# Substitutions in a nanobody against a Bro-N domain-containing protein

The nanobody covered a surface of strands, loops and helical segments on its target, a Bro-N domain-containing protein from candidate-phyla bacteria. Leucines, prolines and aromatic rings made up much of this surface, with several charged residues among them.

Target sequence: MSDELAKIAIFQQKEIRKQLYGGEWWFVINDVVAALTDSNDPAQYLKRLRSRDDELADLFDKPVEKGAVQIVPPLALSFDTPGGKQKLLSWNTEGIFRLIQSIPSKKAEPFKRWLAKVGYKRKMEEIA

Starting nanobody: DVQLVESGGGLVQAGGSLRLSCAASGFTVSDYNMYWGRQAPGKGREWVSGIRGVLDSTYYASSVKGRFTISRDNAKNTLYLQMNNLKPEDTALYYCATIEVPDSPYEPLQIYWGQGTQVTVSS

Computed backbone of the complex, before any changes:
């Protein structure tokens, strides 16, 4: 996998790993949760979110069609880490927008605006 | 190439059990989310169960929870569905599937389906 396909995006000094996959940007979910909540345990935070938001839990569990559009569950995508390649649970831009709806954080609105910019950027912006 | 080949279907009396298998090739089952779906005669497809690749967490449709168990054998690269206490309404063609396959990162995601194995539950 080329370094061009996997990147780090910055939200308010927090690093969020992302990569291009299936023609769209996918973001590491735990990085997003950590950036929005400052949680020391983003995986456990996410587990609690899913236990109290049935719609979110369904979106994690199985593909869902809403109208003509199929919603894809989070996928474990490969990232290079200091400990070697690891599969990290990731979601595309639309999935991350839905995740944010479940997180009670003052950072949610600025994060949405940030995500709208970085979640749809194309490879051509990297040439400049 | 990705291939998914289901087996283990058949005719069984209500209350009985069957174990379905899905032999996978072209990718490693433990790395990807895997699913069982089914389609009853005259009905649309529905998801039955799923297992996440790396994390082993599982999902079950409410109609089968407590009766069906999804599992995999990584050494055999095979996905299983153990179906207990079968009911006539479980009669369907059962498919295994994956949404993610090792392909170019620029290609759109696809669902890869097997050909299915028939399960018929008589009363």
């Amino acid at each position: 996998m080329s370094d061009e396909l996997a990147k780090i995006a910055i939200f308010q000094q927090k690093e969020i790993r992302k990569q291009l996959y299936g023609g769209e940007w996918w973001f590491v979910i735990n990085d997003v949760v950590a950036a929005l909540t400052d949680s020391n345990d983003p995986a456990q935070y996410l587990k609690r979110l899913r236990s109290r938001d049935d719609e979110l839990a369904d979106l994690f569990d199985k593909p869902v069609e809403k109208g003509a559009v199929q919603i894809v569950p989070p996928l474990a995508l490969s990232f290079d880490t200091p400990g070697g390649k690891q599969k990290l649970l990731s979601w595309n831009t639309e999935g991350i927008f839905r995740l944010i709806q479940s997180i009670p954080s003052k950072k949610a609105e600025p994060f949405k605006r940030w995500l709208a910019k970085v979640g749809y950027k194309r490879k051509m912006e990297e040439i400049a | 190439d990705v291939q998914l080949v289901e087996s283990g279907g058949g005719l069984v009396q209500a209350g009985g059990s069957l174990r379905l298998s899905c032999a996978a090739s072209g990718f490693t089952v433990s790395d990807y989310n895997m699913y069982w779906g089914r389609q009853a005669p005259g009905k649309g497809r529905e998801w039955v169960s799923g297992i996440r690749g790396v994390l082993d967490s599982t999902y079950y449709a409410s109609s089968v929870k407590g009766r069906f168990t999804i599992s995999r054998d990584n050494a055999k690269n095979t996905l299983y569905l153990q179906m207990n206490n079968l009911k006539p309404e479980d009669t369907a063609l059962y498919y295994c599937a994956t949404i993610e396959v090792p392909d170019s990162p620029y290609e759109p995601l696809q669902i890869y389906w097997g050909q299915g194995t028939q399960v018929t539950v008589s009363s």

At the start, CDR3 lay against target L5 and the strand and turn from L20 to G23. Binder Y35, W47 and Y59 met target D61 to P63, while binder N33 hydrogen-bonded to the backbone of target P74. All structures and binding outcomes here were computed, not measured.

## Round 1: Y35W

The substitution was Y35W in CDR1, and the predicted hold on the target was looser. The tyrosine had rested on target P63, whereas the variant could not be placed reliably. The larger indole may not have fitted beside the proline. The starting nanobody remained the working design.

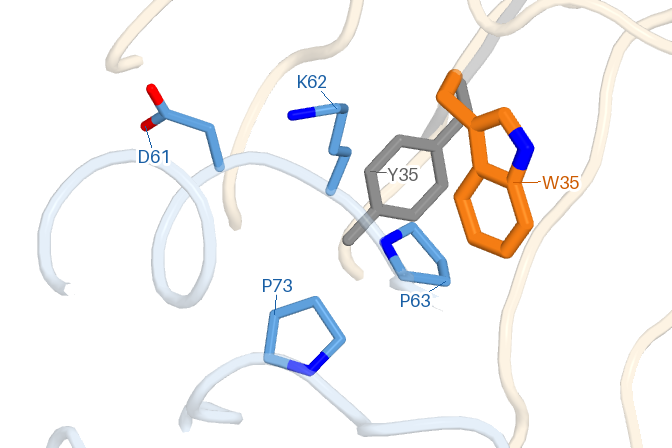
Y35W laid onto the earlier pose near target K62, P63 and P73, with the old side chain gray, the new one orange and target residues blue. In every panel, a dashed line is a polar contact in that particular model; the text follows the consensus of the predictions, so the two can differ.

## Round 2: Y35T and R52S

With Y35T in CDR1 and R52S in CDR2, recognition was predicted to deteriorate. Binder Y35 had touched target P63, and binder R52 had lain against target F60 and hydrogen-bonded to its backbone. No dependable binding mode emerged. The short replacements perhaps could not reach these partners, and neither was kept.

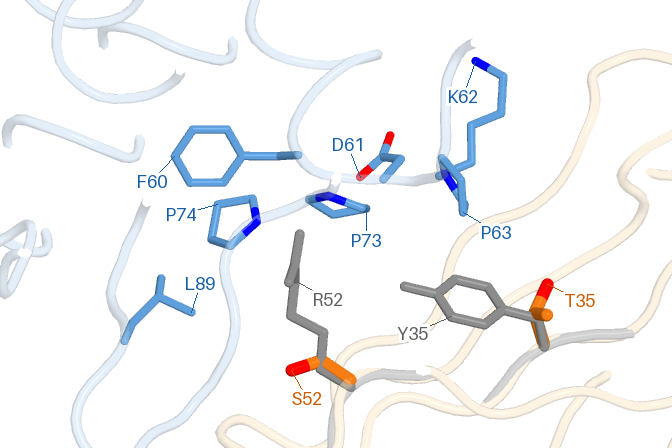
Y35T and R52S laid onto the earlier pose near target F60 and P63.

## Round 3: E100V and Y106W

According to the prediction, E100V and Y106W in CDR3 made the binder no better or worse at holding the target. Binder E100 had contacted target Y21 and L75, while valine only grazed Y21. Tryptophan kept the tyrosine's contact with target L20 but not L5. Binder P105 gained target L20 and lost its backbone hydrogen bond to G22. These changes may have offset one another, and the working design stood.

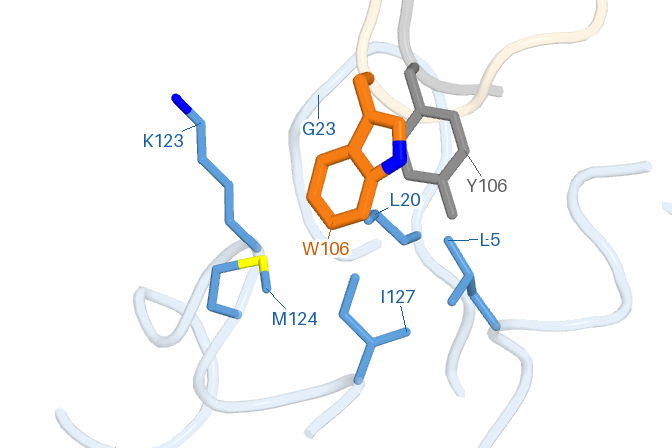
Y106W beside target L5, L20 and G23.

## Round 4: Y35V and I111S

The changes were Y35V in CDR1 and I111S in CDR3, and the modelled hold loosened. Binder I111 had only brushed target Q70, so removing the ring against target P63 seemed the likelier cause. The variant's placement was too uncertain to check this, and the pair was dropped.

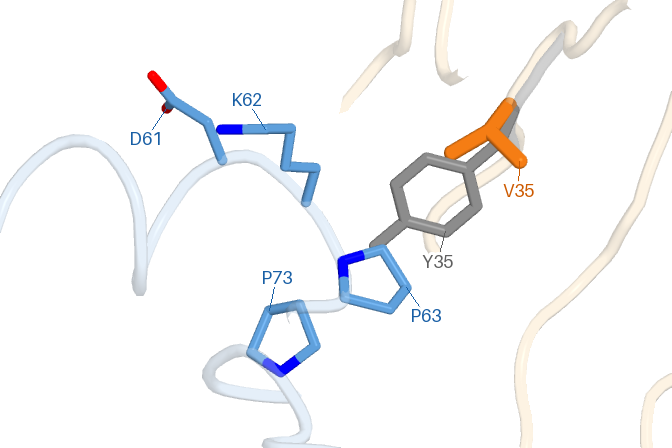
Y35V laid onto the earlier pose near target K62, P63 and P73.

## Round 5: R52Y and Y59T

When R52Y and Y59T were made in CDR2, predicted recognition declined. They removed the arginine that engaged target F60 and the ring that lay along target D61 and K62. Threonine probably covered less of that surface, although no trustworthy complex was available to show it. Both were set aside.

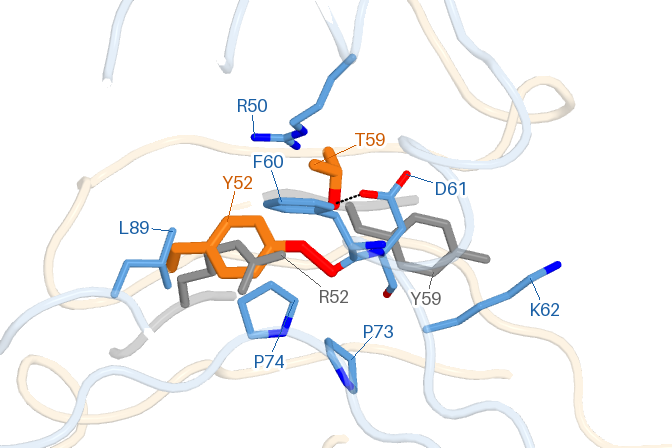
R52Y and Y59T near target R50, F60, D61 and K62.

## Round 6: R52N and E100I

In the prediction, R52N in CDR2 and E100I in CDR3 made the binder better at holding the target. Asparagine gave up the contacts with target F60 and found no stable partner, but the change also removed a positive charge near target R50. Isoleucine merely skimmed target Y21, where glutamate had contacted both Y21 and L75. Elsewhere, binder Y35, L55 and L109 gained target K62, L89 and L75, respectively.

Relief of charge repulsion was plausible, though it had not sufficed in the pairs containing R52S or R52Y. Neither substitution was isolated, and both entered the working design.

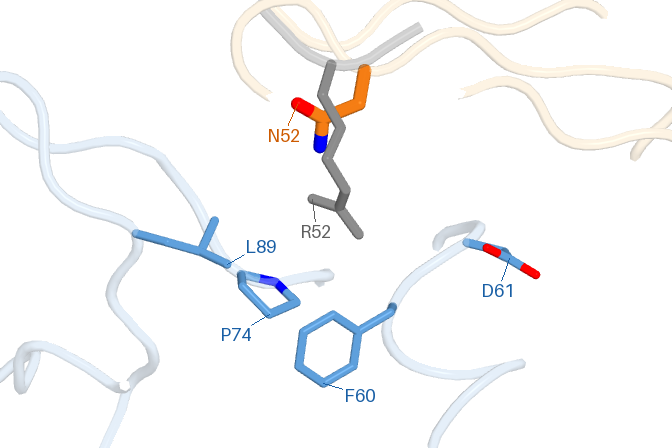
R52N near target F60, D61, P74 and L89.

## Round 7: I99F and Y106L

The substitutions were I99F and Y106L in CDR3, and the computed hold was far looser. Binder I99 had sat against target V72, and binder Y106 against target L5 and L20. The variant had no reliable placement. Crowding by phenylalanine or loss of aromatic surface at 106 could have been responsible, and neither change was retained.

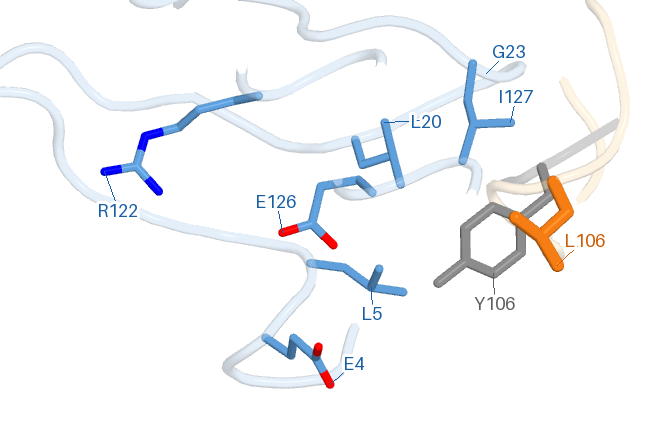
Y106L near target L5, L20 and G23.

## Round 8: I100G

With I100G alone in CDR3, recognition was expected to improve. Isoleucine had scarcely reached target Y21, whereas the glycine backbone hydrogen-bonded to it. Binder V101 lost contact with target Y21, and binder L109 with target L75. Glycine permits backbone angles that branched residues resist, which may have let the loop settle more comfortably. It joined R52N in the working design.

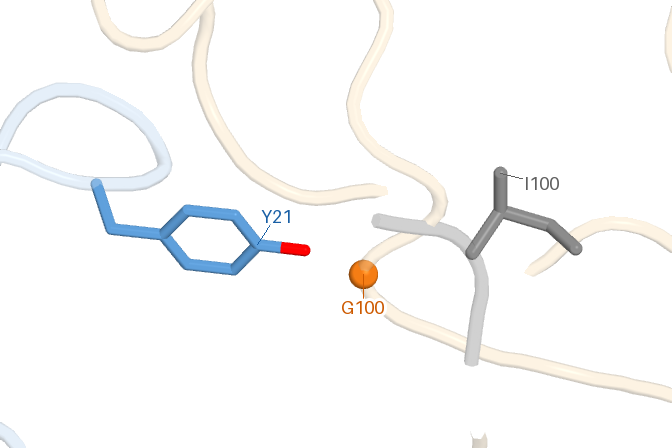
I100G beside target Y21.

## Round 9: Y59S and G100Y

According to the prediction, Y59S in CDR2 and G100Y in CDR3 made the binder much worse at holding the target. Serine kept target D61 but lost K62, and the new tyrosine made no lasting contact in place of glycine's bond to target Y21. The nanobody shifted, bringing its L55 against target R50 and F60. Binder W47 lost its hydrogen bond to the target P63 backbone, and binder I99 left target V72. Either substitution could have driven the movement, and both were discarded.

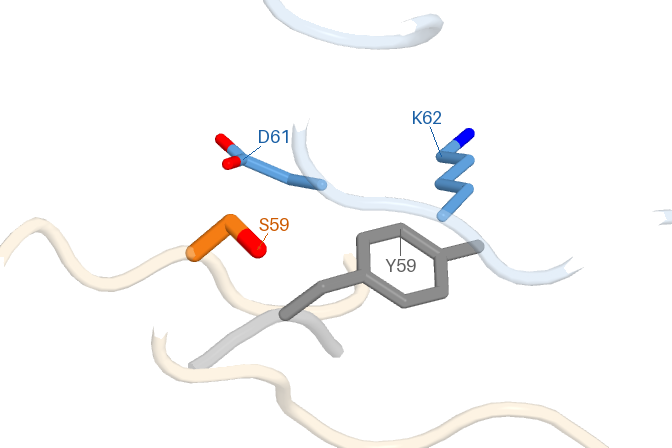
Y59S beside target D61 and K62.

## Round 10: Y59K and E107A

The changes were Y59K in CDR2 and E107A in CDR3, and the predicted hold was much looser. Lysine touched target D61 but no longer K62, whose like charge may have repelled it. Alanine, like the glutamate before it, only grazed target G22 and G23. Hydrogen bonds from binder W47 to target P63 and from binder P105 to target G22 disappeared. The working design was unchanged.

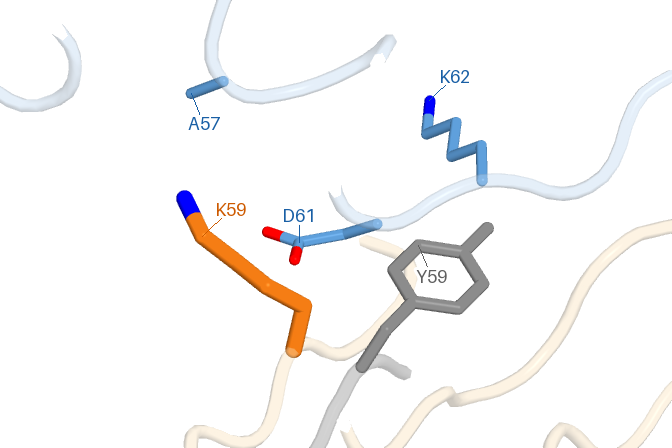
Y59K near target A57, D61 and K62.

## Round 11: Y32G and Y106W

With Y32G in CDR1 and Y106W in CDR3, modelled recognition continued essentially unaltered. Glycine gave up only a marginal contact with target Y21. Tryptophan kept target L20 and exchanged L5 for E126, while binder I99 and P105 gained target P73 and L20, respectively. Position 106 again appeared to tolerate a larger aromatic ring, but the pair was not adopted.

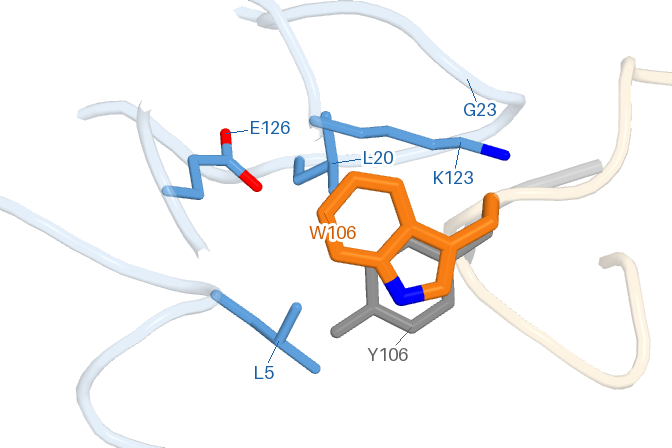
Y106W among target L5, L20 and E126.

## Round 12: Y32R and G53A

By the prediction, Y32R in CDR1 and G53A in CDR2 made the binder better at holding the target. Arginine lost the tyrosine's faint contact with target Y21, and alanine lightly touched target A76, where glycine had no regular partner. Binder V54, L55 and I99 gained target L89, F60 and L75, respectively, although binder G100 lost its bond to target Y21. The benefit may therefore have come indirectly, through hydrophobic packing by other residues. Both substitutions were carried forward, their separate effects unresolved.

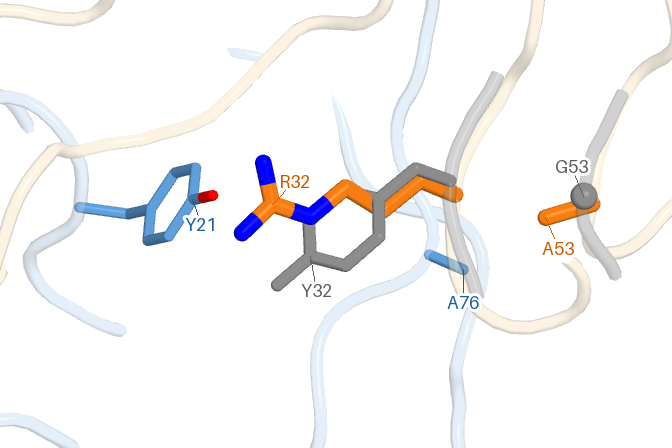
Y32R and G53A with target Y21 and A76.

## Round 13: N33P and Y35I

The substitutions were N33P and Y35I in CDR1, and the computed hold was far weaker. Proline lay against target P73 and L75 but could not donate asparagine's hydrogen bond to the P74 backbone. Isoleucine retained target P63 and lost K62. Binder V54 and I99 also left target L89 and L75, respectively. The new nonpolar contacts apparently did not repay these losses, and the pair was rejected.

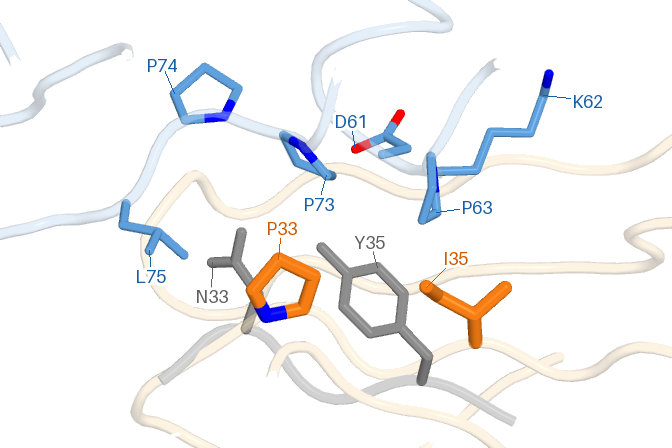
N33P and Y35I near target K62, P63, P73, P74 and L75.

## Round 14: N33Y and V54M

Once N33Y in CDR1 and V54M in CDR2 were made, predicted recognition deteriorated sharply. Tyrosine bonded to the backbone of target D61 instead of P74 and pressed against P63 and P73. Methionine added target K87 and L88 to valine's A76 and L89. However, binder Y35 and Y59 both lost target K62, and binder W47 lost its bond to target P63. The added bulk seemed to disturb the existing aromatic contacts, and neither change was kept.

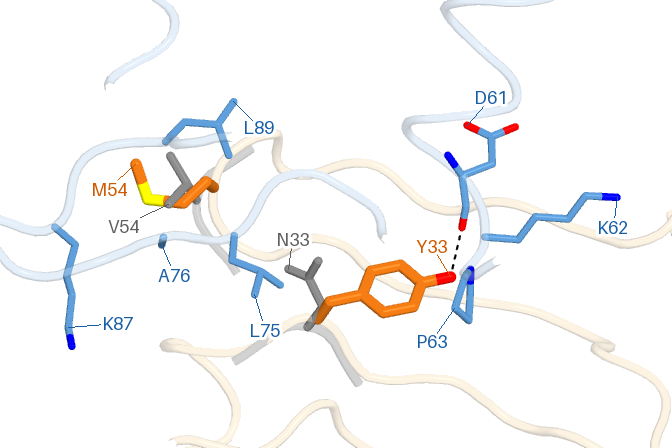
N33Y and V54M among target D61, P63, A76, K87 and L89.

## Round 15: Y59F and L109R

According to the prediction, Y59F in CDR2 and L109R in CDR3 made the binder far worse at holding the target. Phenylalanine preserved the contacts with target D61 and K62. Leucine had nestled among target Y21, G22, W26, V72 and L75, of which arginine kept only V72 while forming a salt bridge with target E24. Binder I99 also lost target V72. A charge in this hydrophobic patch was the likelier cause, though loss of the tyrosine hydroxyl was not tested separately. The working design stood.

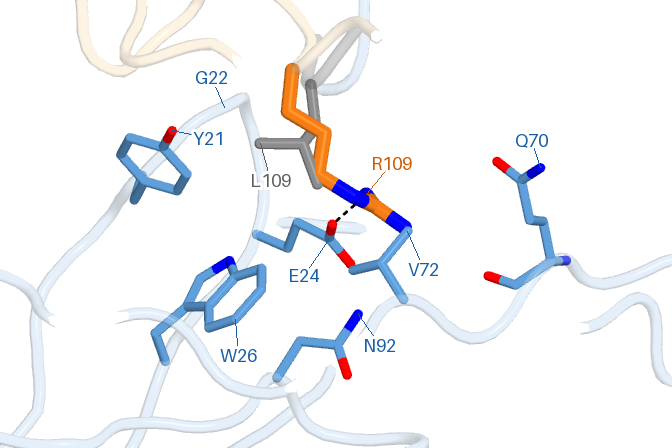
L109R among target Y21, E24, W26 and V72.

## The design with Y32R, R52N, G53A and E100G

The best design emerged from round 12 and was predicted to bind far better than the starting nanobody, with a confidently modelled interface.

Final sequence: DVQLVESGGGLVQAGGSLRLSCAASGFTVSDRNMYWGRQAPGKGREWVSGINAVLDSTYYASSVKGRFTISRDNAKNTLYLQMNNLKPEDTALYYCATIGVPDSPYEPLQIYWGQGTQVTVSS

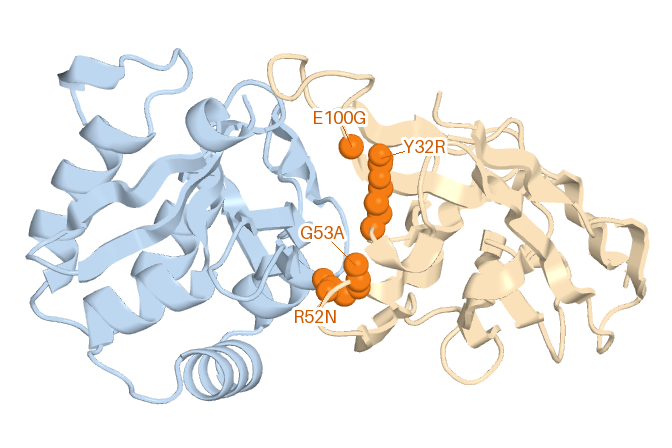
The whole final complex, with the target pale blue, the binder pale orange and side chains that differ from the start as orange spheres.

## What the target wanted from a binder

The predictions favored aromatic residues at binder positions 35, 47 and 59 along target D61 to P63, and a small hydrogen-bond donor, binder N33, facing the target P74 backbone. Every variant replacing binder N33, Y35 or Y59 fared worse, although only Y35W was tested alone. Loss of the binder W47 hydrogen bond repeatedly accompanied large predicted declines.

They also favored aliphatic side chains on the hydrophobic patches: binder V54 and L55 against target F60, A76 and L89, and binder I99 and L109 around target V72 and L75. Binder P105 paired with the backbone of the target G22–G23 turn, beside an aromatic residue at binder 106. Glycine was preferred to isoleucine at binder 100, while N52 and the R32–A53 pair were supported only in combination.

The changes to avoid, by inference, were extra bulk at binder 33, 35 or 99, charge at binder 109, and possibly positive charge facing target R50 or K62. A new hydrogen bond or salt bridge did not improve predicted binding when these central contacts were lost with it.